Q: The target is a putative secreted protein from ticks (Ixodoidea): MAASLRLELLALVVTRLMAIFEASEFTVVDYTTCGGEALQVRVDPCEQLPCSFKKGRSVKIEMDFAASKNQSQVSVGIMGKAGGMLLPLPFNQKDGCKGSGLDCPLVAGRNYTVSRAVRVYRIYPKMEILAVFEIRGNDGEVLACVQFPVHIQ

The starting minibinder is: NKYEELYQEAKEEFQRFQSESSSNQQQDKAFAFALQFLLDNLGNPKAFDDDDDDDDVEDIREMLEWYLDEMDDEQGKRAIRLMLALLKQLQ

In silico complex, binder last:
């Protein structure tokens, strides 16, 4: 009698703990290029385009790209585009060799993966934007630039 | 009352920047749009009375500091500095 009830309570606790551990999975998303040589874009969370980004949460964006030249310096930028205007979001990283998953220097002819977490600020309006994710190398050369639609909620 | 006086001063400086930035420069228009959004948020200080709204104040401060570093126009910088001063009144 007591052993059966304890097993049921344990199962309920385990089920609730599993529900608390939200699975984090990247989705490959379609994109429009704005320069350079992007190979694939992955976003977490995103079930389908436009990606739904919830205010007060962070999202993760990964991009595979090909380095056509040796690069000793890289910068990573994420921007919003609305109504044909480019919004400079506070999200540029001048030293993209740190905290982005890149092993610098970049070697010509190799593929790389850049990864960034993006804060969705609570004061953002609920709107649709075009997210722009770009990587620049030496002298500001665009190594990869992609755009994909996002719905902020 | 000091808050509202400072808010009117910030609004006036922003309006001068906005009038100046009505030119053909696309980046100035993007800054004006972003700064108008932040100024509108600062115009409703009661929205920041809840402890859960401390993240909103920190978010606005972080954005304003970034725009200040990126702004080249002195009129725009003055407007941003006034908005930062407003934000300090909320803390």
């Amino acid at each position: 009698m007591a052993a059966s009830l304890r097993l049921e309570l344990l199962a309920l606790v385990v089920t609730r703990l599993m529900a608390i551990f939200e699975a984090s999975e990247f989705t490959v998303v379609d994109y429009t290029t704005c320069g350079g040589e992007a190979l694939q874009v992955r976003v977490d969370p995103c079930e389908q385009l436009p990606c739904s980004f919830k205010k007060g949460r962070s999202v993760k964006i990964e991009m595979d790209f090909a380095a056509s030249k040796n690069q000793s310096q890289v910068s990573v930028g994420i921007m919003g585009k609305a109504g044909g205007m480019l919004l400079p979001l506070p999200f540029n990283q001048k030293d993209g060799c740190k905290g982005s998953g890149l092993d610098c220097p970049l070697v010509a002819g190799r593929n790389y993966t850049v990864s960034r977490a993006v804060r969705v600020y609570r004061i953002y309006p609920k709107m649709e934007i075009l997210a722009v994710f770009e990587i620049r190398g030496n002298d500001g050369e665009v190594l990869a630039c992609v755009q994909f639609p996002v719905h902020i909620q | 009352n000091k808050y509202e006086e400072l808010y009117q001063e910030a609004k006036e400086e922003f309006q001068r920047f906005q009038s100046e930035s009505s030119s053909n420069q696309q980046q100035d228009k993007a800054f004006a749009f972003a700064l108008q959004f932040l100024l509108d948020n600062l115009g409703n200080p009661k929205a920041f009375d809840d402890d859960d709204d401390d993240d909103d104040v920190e978010d606005i401060r972080e954005m304003l500091e970034w725009y200040l570093d990126e702004m080249d126009d002195e009129q725009g910088k003055r407007a941003i500095r006034l908005m930062l001063a407003l934000l300090k009144q909320l803390q």

A: All structures and outcomes here are computed predictions, untested by experiment.

Q: What happens with leucine in place of the binder's Phe33 and asparagine in place of Phe37?

A: The design scores below the start. In the binder's second helix, Phe33 rests against target Leu87, and Phe37 against target Ile123, Tyr124 and Pro125. The variant has no reliable pose. Losing nonpolar surface may hurt, but the two substitutions cannot be separated.

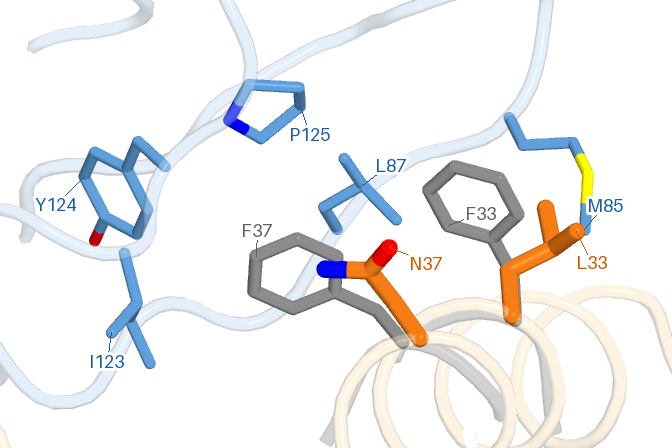
Leu33 and Asn37 are overlaid on the earlier pose near target Leu87, Ile123 and Pro125, with old side chains gray, new ones orange and target residues blue. Here and below, any dashes link polar atoms that lie close in one sampled model; some don't hold up in repeat predictions, and the text doesn't count them.

Q: And methionine in place of both Gln26 and Phe37, with valine in place of Glu62?

A: This also scores below the start. Originally, Gln26 hydrogen-bonds to the backbone of target Gly84, Phe37 covers the patch around target Ile123, and Glu62 lies against target Tyr121. The new placement is too uncertain to show which contact matters.

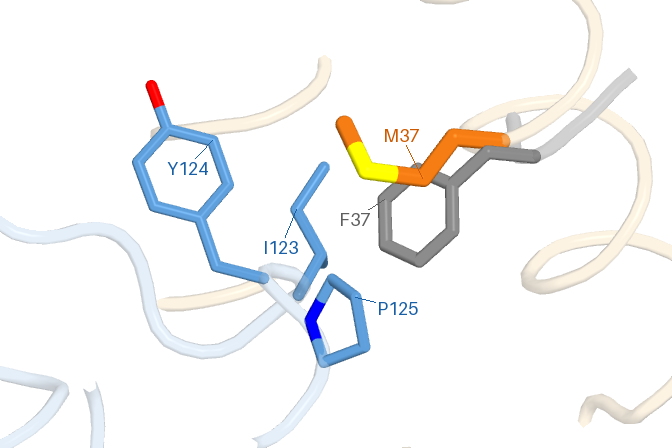
Methionine replaces Phe37 beside target Ile123, Tyr124 and Pro125.

Q: What about valine in place of Tyr67?

A: It scores below the start. Tyr67, in the third helix, meets target Pro88. Valine may be too short to reach it, though no dependable pose confirms this.

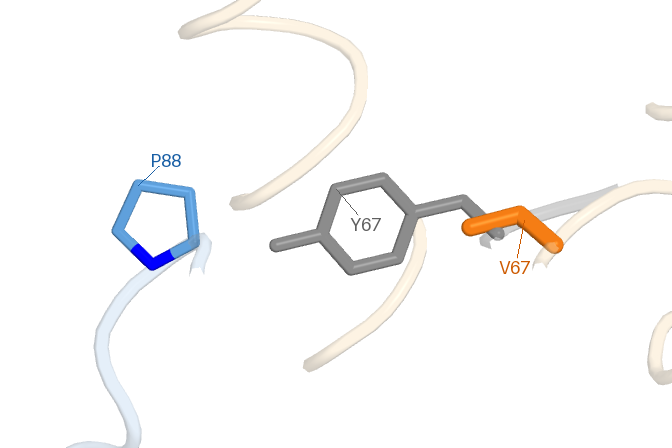
Valine replaces Tyr67 near target Pro88.

Q: How does arginine in place of Lys29 fare?

A: It scores about level with the start, which remains the best design so far. Lys29 lies against target Met85, whereas arginine makes no lasting contact, so that interaction seems dispensable.

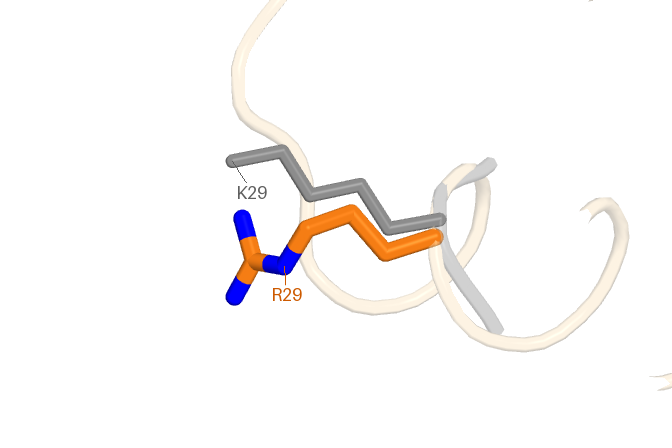
Arginine replaces Lys29, with the old binder overlaid on the new pose.

Q: And glutamine in place of Lys29?

A: That scores above the start and becomes the best design so far. Glutamine also gives up target Met85, so contacts do not explain the gain. Removing the positive charge that lysine and arginine share might help.

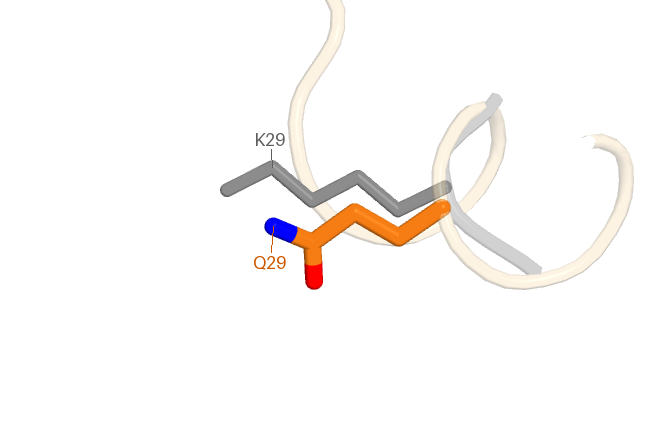
Glutamine replaces Lys29, with the old binder overlaid on the new pose.

Q: What comes of leucine in place of Asp59 and proline in place of Glu70?

A: The design scores far below the best so far. Asp59 touches target Tyr121 and holds target Arg122 through a salt bridge and a backbone hydrogen bond, while Glu70 only grazes target Asn92 and Lys94. The variant cannot be placed with confidence. Leucine cannot pair with a charge and proline may disrupt the third helix, so either could be responsible.

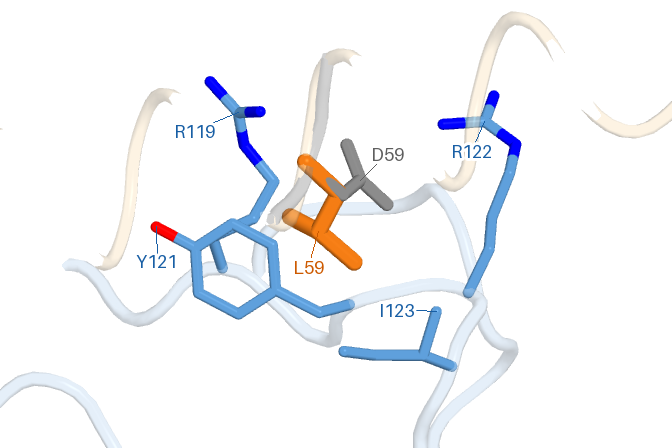
Leucine replaces Asp59, overlaid on the earlier pose near target Arg119, Tyr121 and Arg122.

Q: What does isoleucine in place of Phe31 do?

A: It scores below the best design so far. Phe31 has no stable target contact, and isoleucine only brushes target Pro88. Elsewhere, binder Glu62 loses its packing against target Tyr121, which may account for the drop.

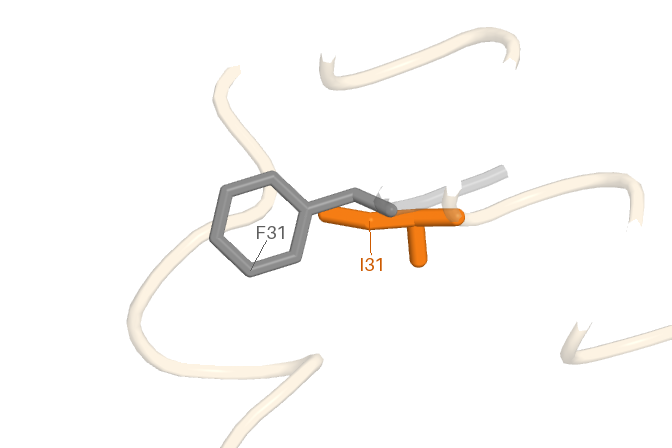
Isoleucine replaces Phe31, with no target residue near enough to show.

Q: How about tyrosine in place of Gln27, glycine in place of Ala30 and tyrosine in place of Asp51?

A: Together they score above the best design so far, and all three are kept. None of the old residues contacts the target steadily. Now Tyr27 lies against target Met79 and Pro88, Gly30 skims the target strand from Met85 to Pro88, and Tyr51, in a loop, finds no partner. Binder Phe31 and Trp66 also gain contact with target Pro88, and binder Gln26 hydrogen-bonds to target Gly84. The added ring and the room left by glycine may improve the fit, but neither is tested alone.

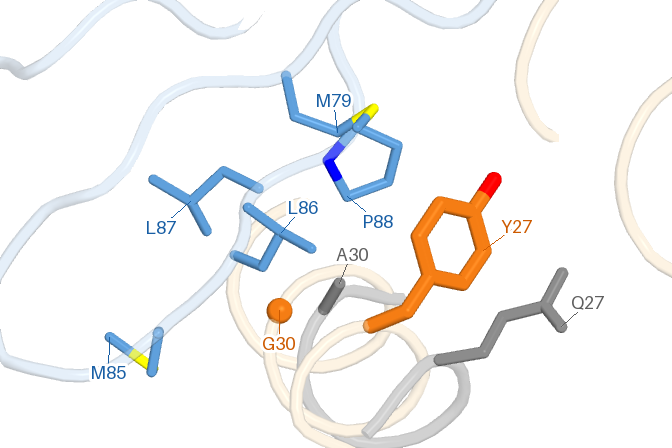
Tyr27 and Gly30 appear near target Met79 and Met85 to Pro88, with the old binder overlaid on the new pose.

Q: What about serine in place of Ala34, glutamate in place of Asp59 and methionine in place of Glu70?

A: This scores far below the best design so far. Serine, like alanine, hardly reaches the target. Glu59 keeps the salt bridge to target Arg119 but loses the one to Arg122, and Met70 gives up the one Glu70 now makes with target Lys94. Binder Trp66 and Tyr67 lose some packing too. The missing charge pairs are a plausible cause.

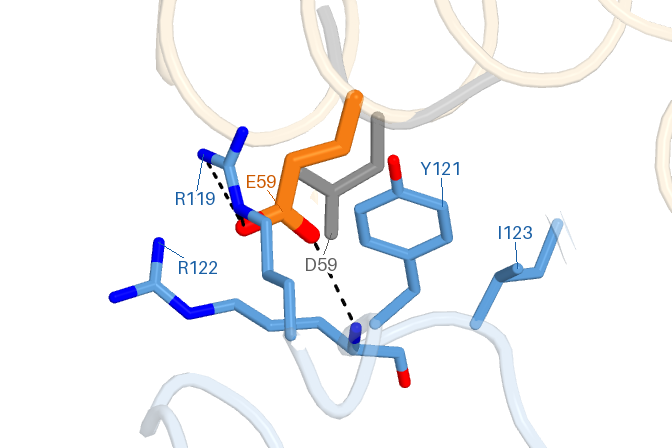
Glutamate replaces Asp59 beside target Arg119, Tyr121 and Arg122.

Q: And leucine in place of Tyr27, with alanine in place of Glu62?

A: The pair scores far below the best design so far. Leucine keeps target Pro88 but misses Met79. Alanine loses Glu62's salt bridge to target Arg119 and hydrogen bond to target Tyr121. Either loss could matter, and a new contact between binder Phe37 and target Tyr124 apparently does not compensate.

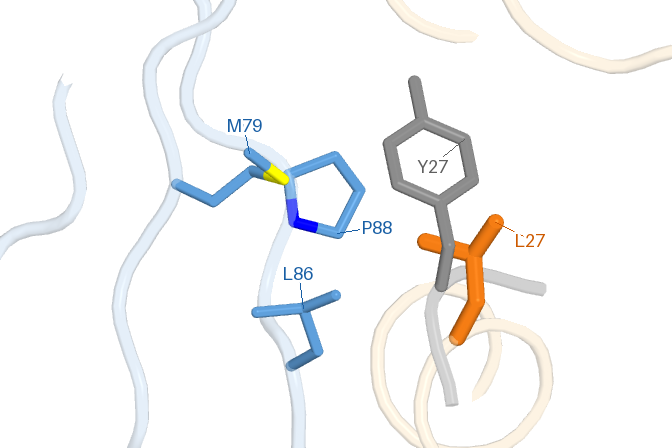
Leucine replaces Tyr27 near target Met79, Leu86 and Pro88.

Q: What follows from serine in place of Phe31 and tyrosine in place of Phe33?

A: The result scores far below the best design so far. Phe31 covers target Pro88, and Phe33 covers target Met85 and Leu87. Hydroxyl groups may suit this greasy strand poorly, although there is no trustworthy pose to inspect.

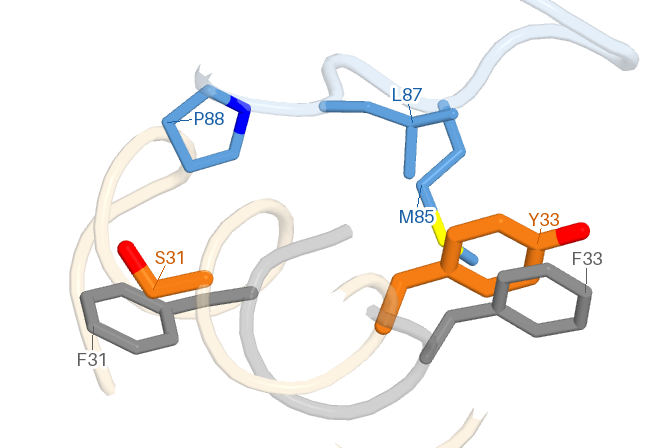
Ser31 and Tyr33 replace phenylalanines near target Met85, Leu87 and Pro88.

Q: How does tyrosine in place of Met63 do?

A: On its own, it scores far below the best design so far. Met63 nestles among target Pro90, Tyr121, Ile123 and Tyr124. The variant's pose is uncertain, but a rigid ring probably cannot fit where flexible methionine does.

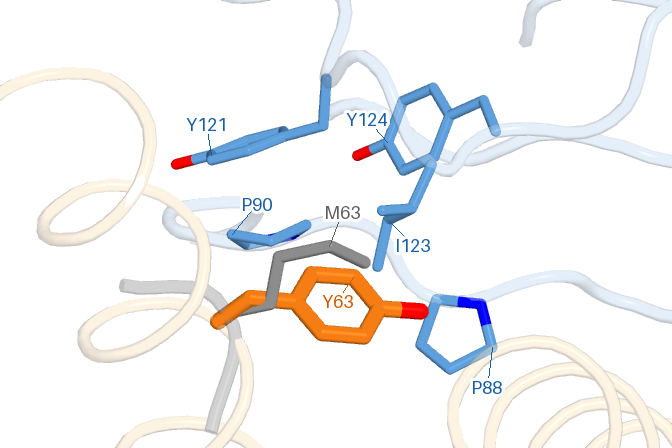
Tyrosine replaces Met63 among target Pro90, Tyr121, Ile123 and Tyr124.

Q: What about phenylalanine in place of Tyr27, with alanine in place of both Phe37 and Glu70?

A: That design scores far below the best so far. Phe27 retains target Pro88 but not Met79, Ala37 scarcely reaches target Ile123 and Pro125, and Ala70 loses the salt bridge to target Lys94. Binder Gln26 and Phe33 gain contacts while Glu62, Met63 and Trp66 lose some, so no single cause stands out.

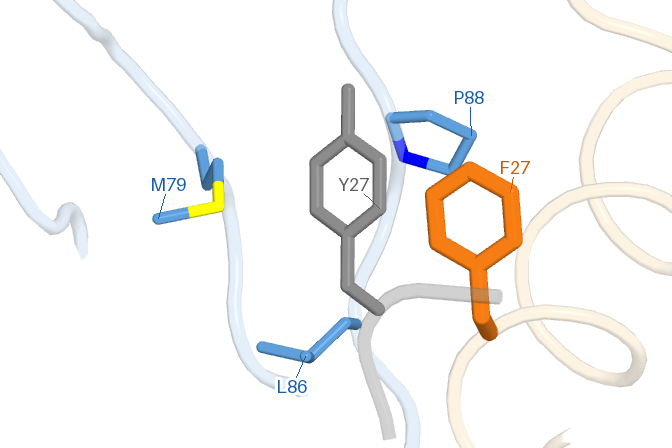
Phenylalanine replaces Tyr27 near target Met79, Leu86 and Pro88.

Q: And glutamate in place of Gln26, with phenylalanine in place of Leu38?

A: It scores below the best design so far. Glu26 trades the hydrogen bond to target Gly84 for packing along Gly84 to Leu86 and a backbone hydrogen bond with Leu86. Phe38 settles against target Ile123, which leucine only grazes. However, binder Tyr27 loses target Met79, which may offset these additions.

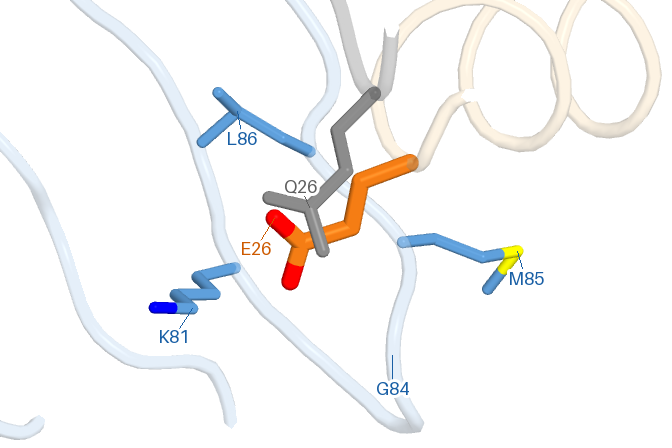
Glutamate replaces Gln26 near target Lys81, Gly84, Met85 and Leu86.

Q: What does asparagine in place of Gln29 do?

A: The design scores below the best so far. Both amides only brush target Met85. Binder Tyr27 again loses target Met79, suggesting an indirect effect.

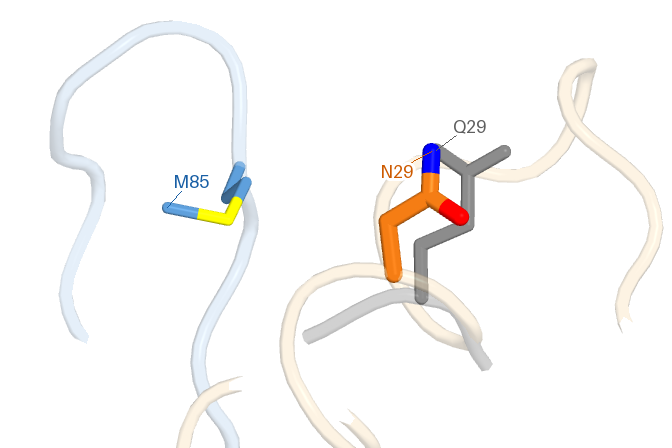
Asparagine replaces Gln29 beside target Met85.

Q: How about isoleucine in place of Phe31 and glutamine in place of Asn41?

A: This scores above the best design so far, and both are kept. Ile31 meets target Pro88 as phenylalanine does, while Gln41 drops Asn41's faint contact with target Ile123. Binder Gln26 shifts from target Gly84 to Leu86, and binder Tyr67 loses packing against target Pro88. These contacts do not readily explain the gain. Since isoleucine alone lowers the score of an earlier design, the difference may lie in Gln41 or in the substitutions kept since then.

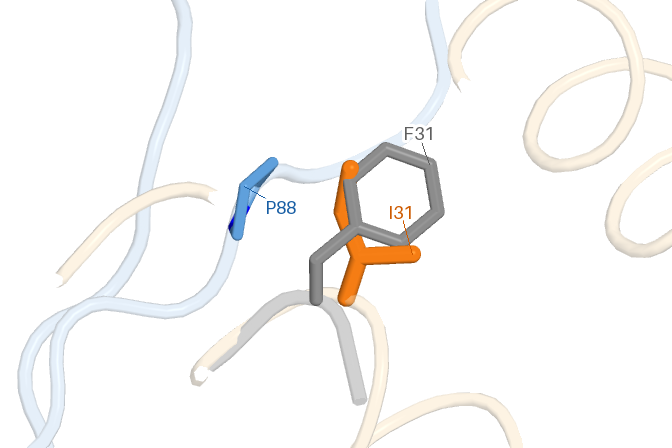
Isoleucine replaces Phe31 beside target Pro88.

Q: Which design is best overall?

A: The one carrying Tyr27, Gln29, Gly30, Ile31, Gln41 and Tyr51, which scores far above the start and has a confidently predicted interface: NKYEELYQEAKEEFQRFQSESSSNQQYDQGIAFALQFLLDQLGNPKAFDDYDDDDDVEDIREMLEWYLDEMDDEQGKRAIRLMLALLKQLQ

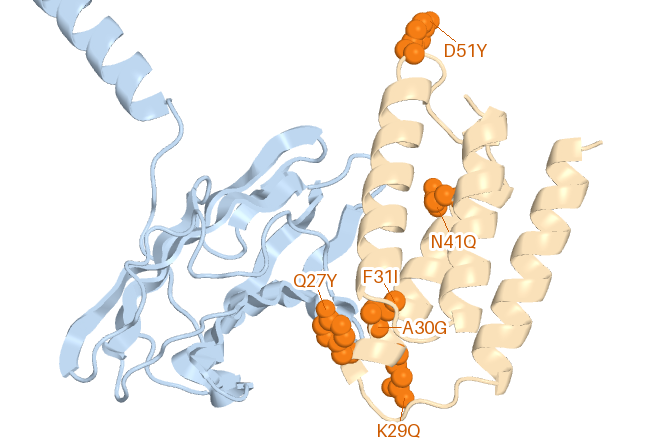
The final complex shows the target in pale blue and the binder in pale orange, with substituted side chains as orange spheres.

Q: What does this target want from a binder?

A: The predictions favor two helices presenting a nonpolar center with acidic residues alongside. On the binder's second helix, Tyr27, Ile31 and Phe33 cover the target strand from Met85 to Pro88, and Phe37 covers target Ile123 and Pro125. Glutamine is preferred at position 29, despite making little contact.

On the third helix, they favor flexible Met63 among target Pro90, Tyr121, Ile123 and Tyr124, and aromatic Trp66 and Tyr67 around target Pro88 and Pro90. Binder Asp59 pairs with target Arg119 and Arg122, Glu62 hydrogen-bonds to target Tyr121, and Glu70 pairs with target Lys94.

Single substitutions argue against tyrosine at binder position 63, valine at 67 and asparagine at 29. With less certainty, because the substitutions come in groups, the predictions also disfavor replacing Tyr27 or those three acids, shrinking Phe33 or Phe37, and adding hydroxyl groups at positions 31 and 33.